Student: A loop on this bacterial toxin carries a proline with a second right behind it, at the site where a nanobody is modelled.

The toxin target: MIANLLEVNQIKLSIQSKKNEVINFLEKLNAILCDNDFNADTDIILIRKKKKKEEEPFSTPYTLLDLDYDVSDVINRLKELTLEEYAETLIDKDDLNPPLLFVFGKELKEKQIYVKVKVKGNRRKHVLCVSFHYAKEKMSFPYA

The starting nanobody: EVQLVESGGGLVQAGGSLRLSCVASGIIYFDGIMAWYRQPPGNERDWVATIVRDITLYADSVKGRFTVSRDNAKNTLYLQMNSLEPEDTATYYCWDEYYDIWGQGTLVTVSS

Structure prediction before any mutation:
């Protein structure tokens, strides 16, 4: 059904970042989240994308409600991300402008959380968390 | 010290071609994401093209006319610009995602 997911011209393009690239990303992420002057109102944007009824349990709004999470809980989980939790790097066909999206899987109480995140901005960097939701399919971790 | 230096800009007539170069120095890693941006006079910086590994991506406004490429042995990123139009007039910048650095820019002026 989704035979061309990896083809450049159609849906999304997935690549496997090298270990040093993932480590570099995590350093940039934590430089923002752990800064003494961190301000959740300006330095992180959490996208709460709604999904169709059938996919609602795998949406960020549903997941946050089910976990009873606010943004500070999401920030803490992002601070905990490791190289071993890295899954893939995505090119967003709707926003080809770098930087790319890093995907991680976080284990919480025997469930996997699909985390899709990037660091954006020129003068003032911020974290853009595009997804923080229960994984629909089992995730794979190339560096675990 | 990691530095990016663009070159190859200049004045060209509409329909002409130019090749821009971005040479990286002081680096130990050049295989990551690199991109070209441009800033038209009096406007914000716009994304032009990206290279990641062997994958190339282009803004709609330049697709089919511009080609980004990279020579890892020379630590050089290129932008081949064909069928230039006056709307392509801008200062062109290269950017390296891994080091999060920009070059100084090179001016391209396309005359009608």
């Amino acid at each position: 059904m989704i035979a061309n997911l990896l083809e450049v011209n159609q849906i999304k393009l997935s690549i496997q970042s090298k270990k040093n690239e993932v480590i570099n990303f995590l350093e940039k992420l934590n430089a923002i989240l752990c800064d003494n002057d961190f301000n959740a109102d300006t330095d992180i944007i959490l996208i709460r994308k709604k999904k169709k009824k059938e996919e609602e349990p795998f949406s960020t709004p549903y997941t946050l409600l089910d976990l009873d999470y606010d943004v500070s809980d999401v920030i803490n989980r992002l601070k905990e991300l490791t190289l071993e939790e890295y899954a893939e790097t995505l090119i967003d066909k709707d926003d080809l402008n770098p930087p790319l999206l890093f995907v991680f899987g976080k284990e919480l109480k025997e469930k996997q959380i699909y985390v899709k995140v990037k660091v954006k901005g020129n003068r003032r960097k911020h974290v853009l968390c595009v997804s923080f939701h229960y994984a629909k399919e089992k995730m794979s971790f190339p560096y675990a | 010290e990691v530095q990016l230096v663009e070159s190859g800009g200049g004045l060209v007539q509409a329909g002409g071609s130019l090749r821009l170069s971005c040479v990286a120095s002081g680096i130990i890693y050049f295989d990551g994401i690199m991109a070209w941006y441009r800033q038209p006079p009096g406007n914000e910086r716009d994304w032009v093209a990206t290279i990641v590994r062997d994958i190339t991506l282009y803004a709609d406004s330049v697709k089919g006319r511009f080609t980004v490429s990279r020579d890892n042995a020379k630590n050089t990123l290129y932008l081949q610009m064909n069928s230039l139009e006056p709307e392509d007039t801008a200062t062109y910048y290269c950017w390296d995602e891994y080091y999060d650095i920009w070059g100084q820019g090179t001016l391209v002026t396309v005359s009608s």

How does the nanobody sit there?

Tutor: Its Trp47, Thr50 and Trp95 gather around that proline, the toxin's Pro98. Nearby, its Asp31, Arg53, Glu97 and Asp100 form salt bridges with the toxin's Lys18, Glu21, Lys28 and Lys125, respectively. Numbering is sequential, without an antibody scheme. All structures and binding outcomes here are computed estimates, and none has been measured. Each trial mutates the nanobody and is compared with the baseline, the best design so far.

Student: What do I28T and Y29D do in CDR1?

Tutor: They rank better and become the baseline. Tyr29 only grazes the toxin's Asn20, whereas Asp29 forms a salt bridge with its Lys18. Position 28 has no lasting contact either way, so the charge pair is the likelier cause, though it isn't isolated.

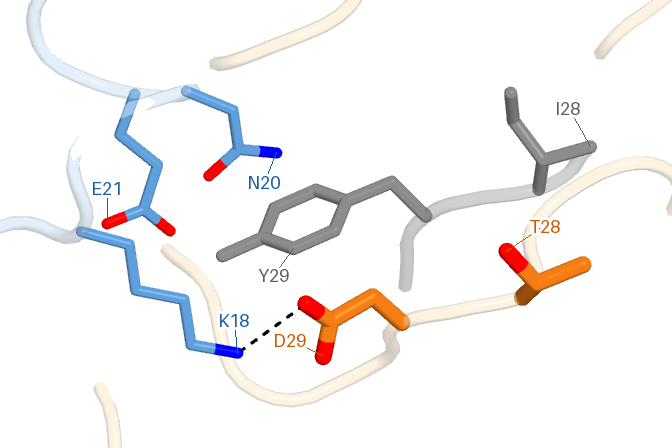
Y29D and I28T near the toxin's Lys18, Asn20 and Glu21, with old side chains gray, new ones orange and target residues blue. Dashes in these pictures mark polar contacts in a single prediction; the description keeps to bonds found in a majority of the models.

Student: And R53Y, in CDR2?

Tutor: That is a predicted loss. Arg53 pairs with the toxin's Glu21 and hydrogen-bonds to its Gln16 backbone. Tyrosine touches the toxin's Ile15 and hydrogen-bonds to its Glu21 and Lys18 backbone, but apparently that cannot replace a salt bridge.

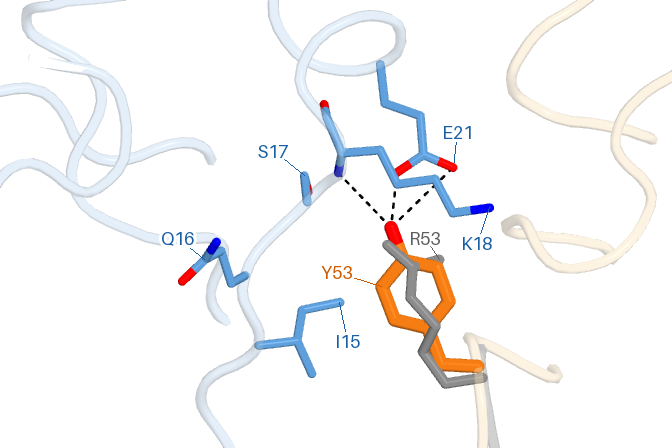
R53Y beside the toxin's Ile15, Gln16, Lys18 and Glu21.

Student: What about D29R, I55P and Y58I?

Tutor: Together they rank far worse. Arg29 puts a positive charge beside the toxin's Lys18, turning attraction into likely repulsion. The two CDR2 positions have only marginal contacts to lose, although proline might distort that loop.

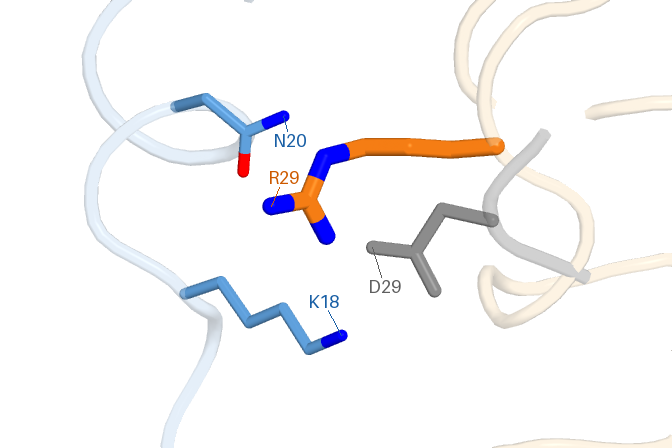
D29R near the toxin's Lys18 and Asn20.

Student: Suppose we take I33Y, Y58F and Y98R?

Tutor: The predicted loss is large. Tyr33 keeps isoleucine's contact with the toxin's Leu100 and reaches its Ser17 and Glu21, while Arg98 gives up tyrosine's backbone bond to its Lys28. Phe58 is out of contact. The nanobody shifts, and its Trp47 and Trp95 leave the toxin's Pro98, so poorer seating may be responsible.

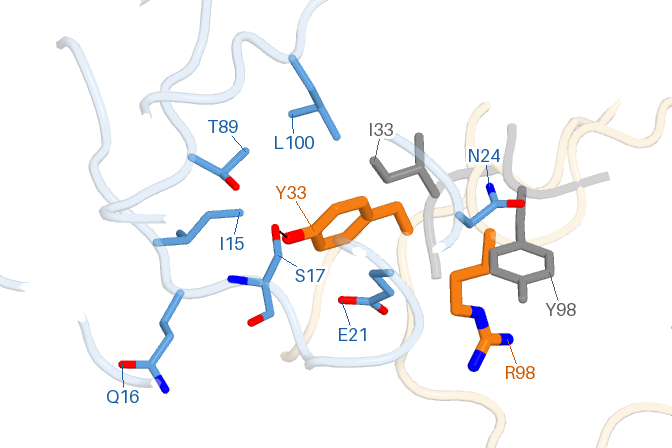
Y98R and I33Y among the toxin's Ser17, Glu21, Asn24 and Leu100.

Student: What does Y98A do alone, in CDR3?

Tutor: It ranks far worse. Tyr98 lies against Glu21 and Asn24 on the toxin's helix. Alanine still touches that glutamate, but the snug fit against the asparagine goes, and the backbone bond moves there from the toxin's Lys28. A methyl group probably covers too little of the helix.

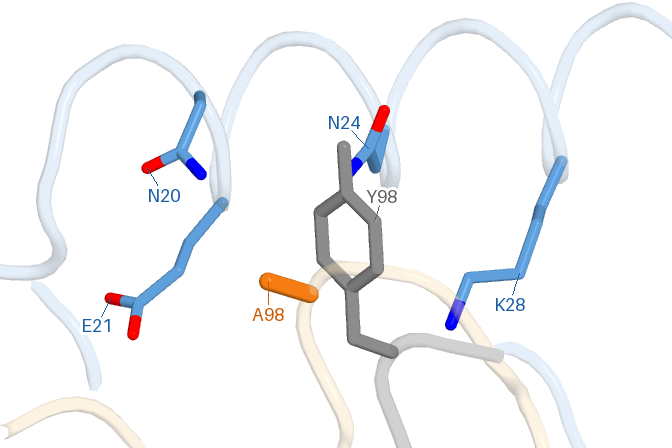
Y98A facing the toxin's Glu21, Asn24 and Lys28.

Student: How about E97W with Y98W?

Tutor: This pair ranks worse. Both keep their backbone bonds to the toxin's Lys28, with Trp97 also reaching its Phe25 and Phe102, and Trp98 its Asn20. Yet the nanobody's Trp47 and Trp95 lose the toxin's Pro98, suggesting that bulk here costs contact elsewhere.

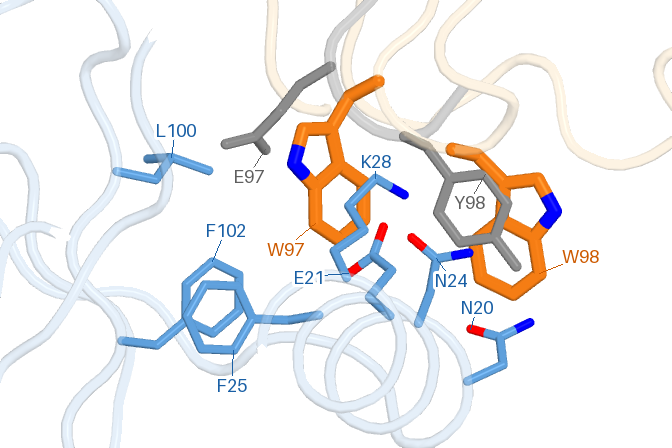
Y98W and E97W near the toxin's Asn24, Phe25, Lys28 and Phe102.

Student: And A35V with R53N?

Tutor: A large predicted loss follows. Val35 meets the toxin's Pro99, where alanine only brushes its Pro98. However, the short, neutral Asn53 keeps none of arginine's bonds, and the nanobody's Trp47 loses the toxin's Asn97 and Pro98. The missing salt bridge plausibly contributes.

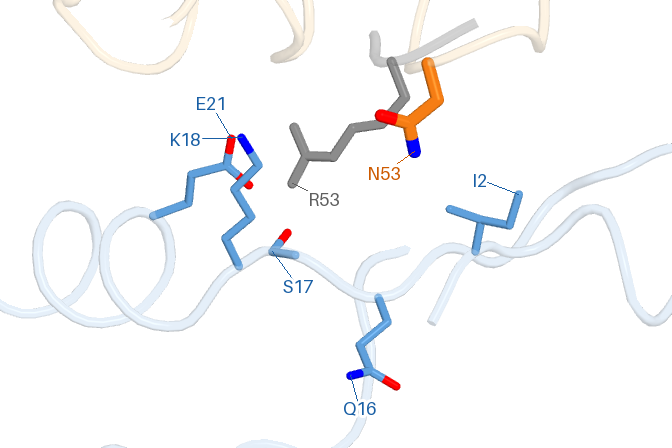
R53N near the toxin's Gln16 and Glu21.

Student: What happens with E97D?

Tutor: It ranks better and joins the baseline. Aspartate keeps the charge on a shorter side chain. Both residues make the same backbone bond to the toxin's Lys28, so the contacts don't explain the gain.

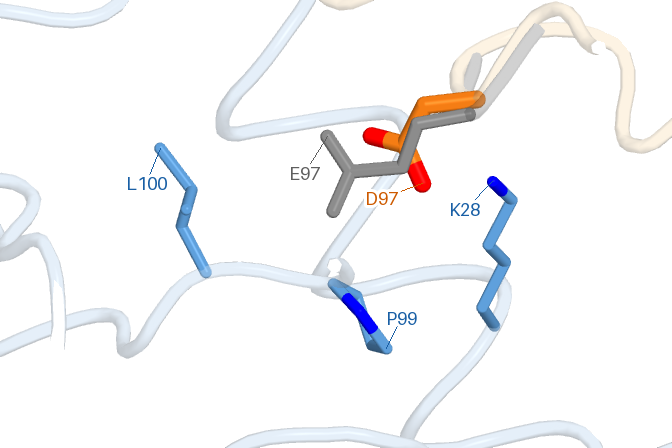
E97D beside the toxin's Lys28, Pro99 and Leu100.

Student: Then G32S and D97T?

Tutor: They rank far worse. Thr97 retains the backbone bond but has no charge, and Ser32 loses glycine's faint contact with the toxin's Glu21. The nanobody's Asp29 also loses its salt bridge, perhaps because replacing glycine reshapes CDR1. Either mutation could be responsible.

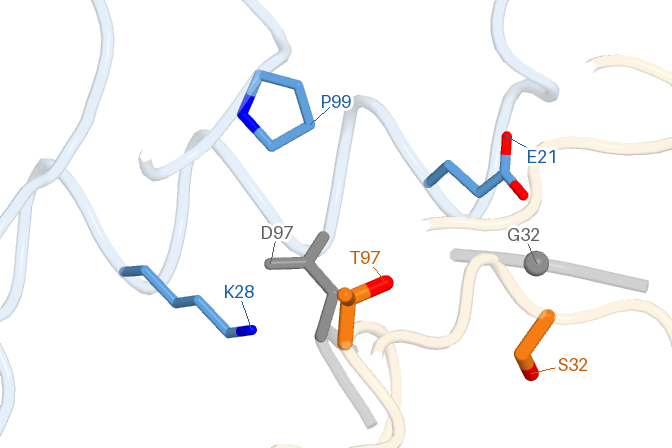
D97T and G32S near the toxin's Glu21, Lys28 and Pro99.

Student: What comes of D29Y, I33L and T50L?

Tutor: A predicted gain, and all three enter the baseline. Tyr29 trades the salt bridge for contact with the toxin's Asn20 and a hydrogen bond to its Glu21. Leu33 spans the toxin's Pro99 and Leu100, where isoleucine meets only the latter. Leu50 rests against the toxin's Ile91 and Pro99 instead of its Pro98.

The nanobody resettles, with its Tyr37 now bonding to the toxin's Leu96 backbone rather than its Asn97. Better coverage of this nonpolar patch may explain the gain, but no single mutation can claim it.

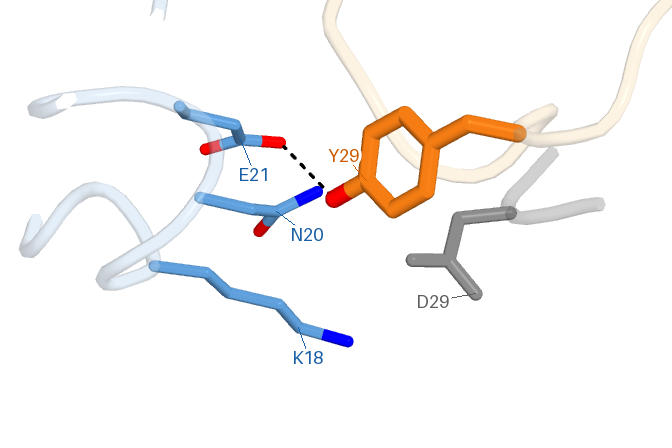
D29Y near the toxin's Lys18, Asn20 and Glu21.

Student: How do Y29F and Y98L fare?

Tutor: They rank worse. Without its hydroxyl, the ring at 29 loses the bond to the toxin's Glu21 and drifts out of contact. Leu98 still covers the toxin's Glu21 and Asn24, but lacks tyrosine's backbone bonds to its Asn24 and Lys28. Either change could matter.

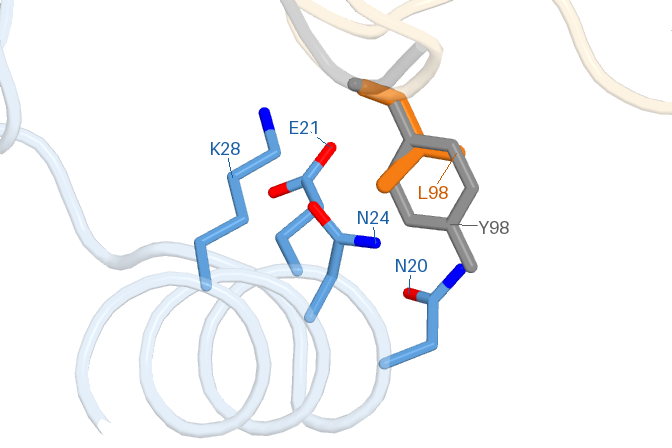
Y98L against the toxin's Glu21, Asn24 and Lys28.

Student: And Y29H, D31A and L57G?

Tutor: These bring a large predicted loss. His29, like tyrosine, bonds to the toxin's Glu21, and also to its Asn20. But Ala31 cannot pair with the toxin's Lys18, and Gly57 uncovers its Leu13 and Ile91. Those two removals seem the likelier causes.

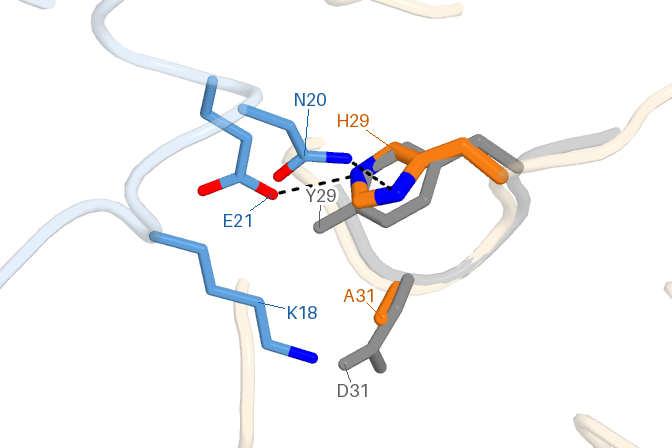
Y29H and D31A near the toxin's Lys18, Asn20 and Glu21.

Student: What about D31T, R53K and D97T?

Tutor: The combination ranks far worse. No reliable binding arrangement is predicted, so new contacts can't be read. Two negative charges go, including the partner of the toxin's Lys18, and lysine lacks the branched, hydrogen-bonding tip that arginine offers its Gln16 and Glu21.

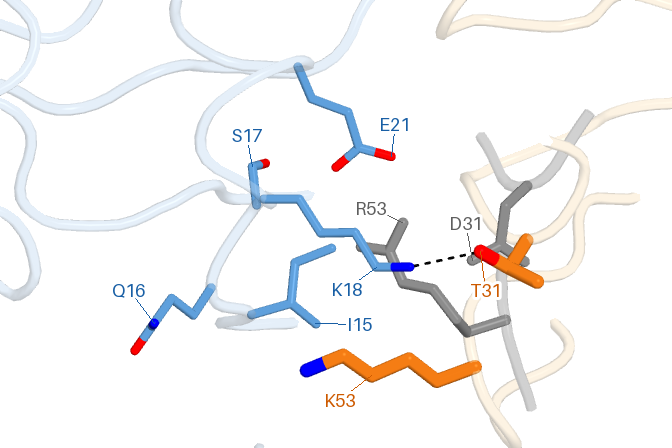
R53K and D31T near the toxin's Gln16, Lys18 and Glu21.

Student: Where do Y29T, G32N and Y98N lead?

Tutor: To a large predicted loss. Thr29 leaves the toxin's Asn20 and Glu21, and Asn32, like glycine, only skims that glutamate. Asn98 hydrogen-bonds to the toxin's Asn24, but neither it nor the nanobody's Asp97 keeps the backbone bond to the toxin's Lys28. Removing both rings probably loosens the hold on the helix.

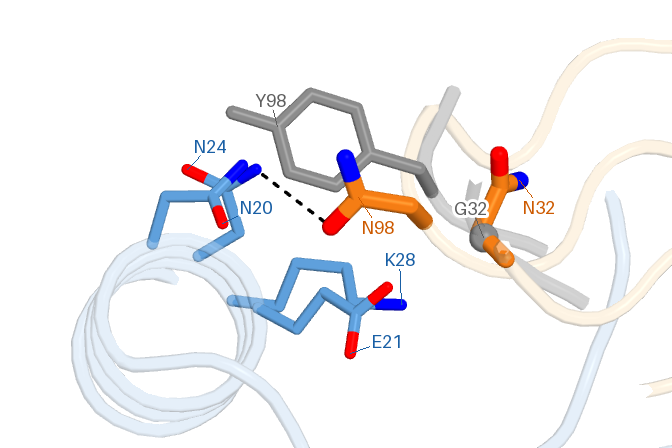
Y98N and G32N near the toxin's Glu21, Asn24 and Lys28.

Student: And Y29E, R53K and D100G?

Tutor: They rank far worse, and the modelled placement is too uncertain to interpret. Gly100 cannot replace aspartate's salt bridge with the toxin's Lys125. Glu29 might repel the toxin's Glu21, which the nanobody's Tyr29 and Arg53 both engage in the baseline, but that is conjecture.

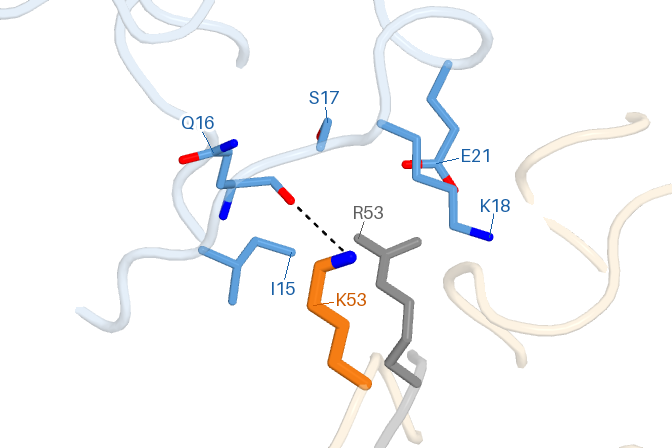
R53K beside the toxin's Gln16 and Glu21.

Student: What does L33N do?

Tutor: By itself it gives a large predicted loss. Asparagine still touches the toxin's Leu100 but loses its Pro99. It is close to leucine in size, so the likely problem is a polar amide against a nonpolar surface.

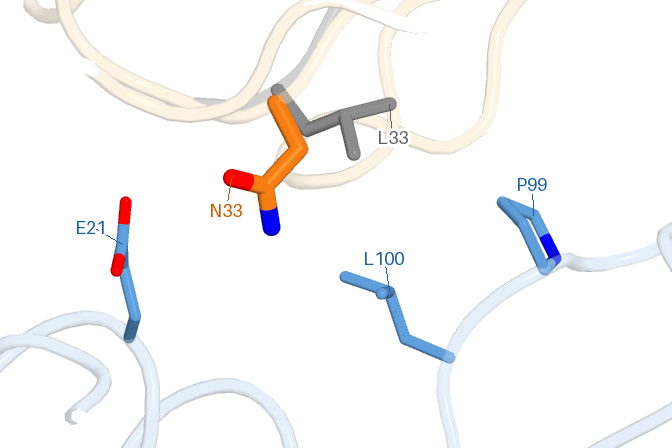
L33N facing the toxin's Pro99 and Leu100.

Student: How about Y29D with D97E?

Tutor: They rank about level, so the baseline stays. Asp29 gives up tyrosine's contacts and this time only brushes the toxin's Lys18. Glu97 keeps the backbone bond and adds contact with the toxin's Leu100. This design differs from the first trial's only by its leucines at 33 and 50, which suggests that pair supplies much of the progress since.

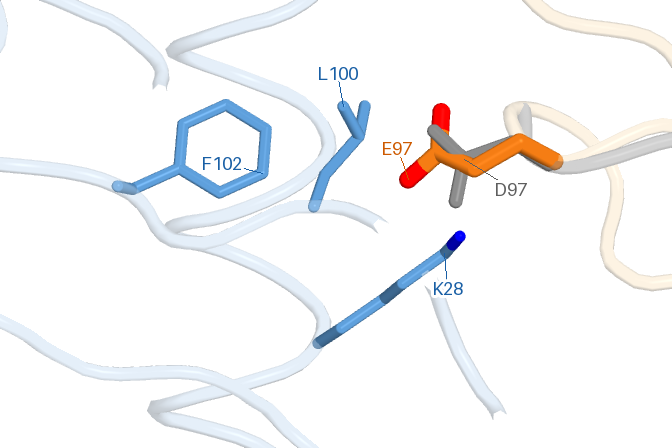
D97E near the toxin's Lys28, Leu100 and Phe102.

Student: And L33Y, L57Y and W95I?

Tutor: They rank far worse. Tyr33 keeps leucine's partners, but Tyr57 leaves the toxin's Leu13 and Ile91, and Ile95 loses tryptophan's hold on both prolines. The nanobody's Leu50 and Tyr98 shed contacts too. Its Asp97 gains a salt bridge with the toxin's Lys28, apparently too little to compensate.

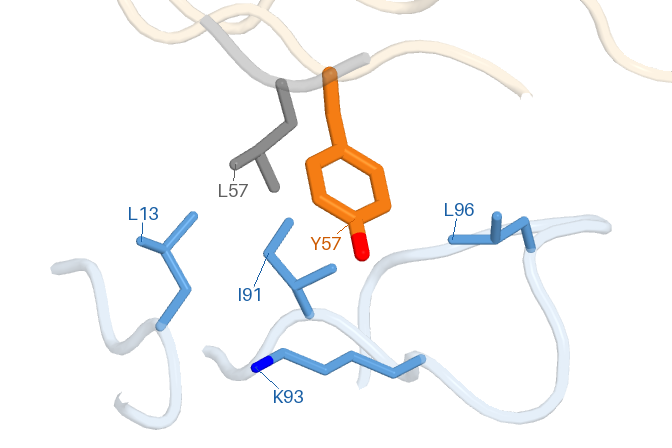
L57Y among the toxin's Leu13, Ile91, Lys93 and Leu96.

Student: Which design is best overall?

Tutor: The baseline from the tenth trial, which ranks far better than the start and has a confidently predicted interface. It carries I28T, I33L, T50L and E97D, with position 29 back at tyrosine.

Its sequence: EVQLVESGGGLVQAGGSLRLSCVASGITYFDGLMAWYRQPPGNERDWVALIVRDITLYADSVKGRFTVSRDNAKNTLYLQMNSLEPEDTATYYCWDDYYDIWGQGTLVTVSS

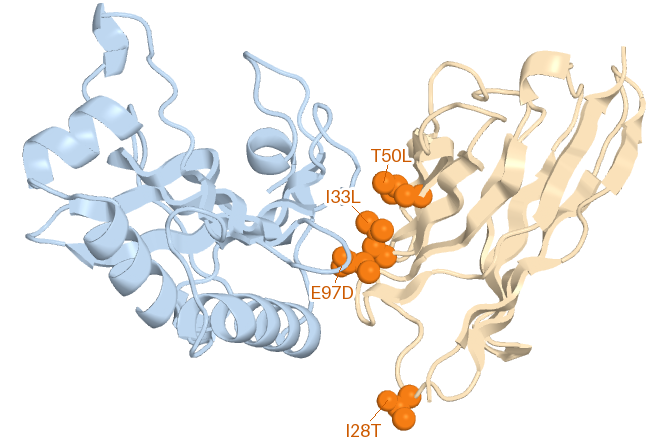
The final complex, with the toxin pale blue, the nanobody pale orange and side chains that differ from the start as orange spheres.

Student: So what does this toxin want from a binder?

Tutor: The predictions favor nonpolar cover over its Leu13, Ile91, Pro98, Pro99 and Leu100, supplied by the nanobody's leucines at 33, 50 and 57 and its Trp95. Along the toxin's helix, they favor the nanobody's Tyr98, with Arg53 pairing with the toxin's Glu21.

The favored design also keeps Asp31 and Asp100 opposite the toxin's Lys18 and Lys125, though neither is tested alone. Binder position 97 does well with an acidic residue, and 29 with tyrosine or aspartate.

The clearest things to avoid are a small polar residue at 33, a tiny one at 98 and giving up Arg53. Combined mutations also caution against positive charge at 29, replacing Gly32 and crowding CDR3 with extra tryptophans.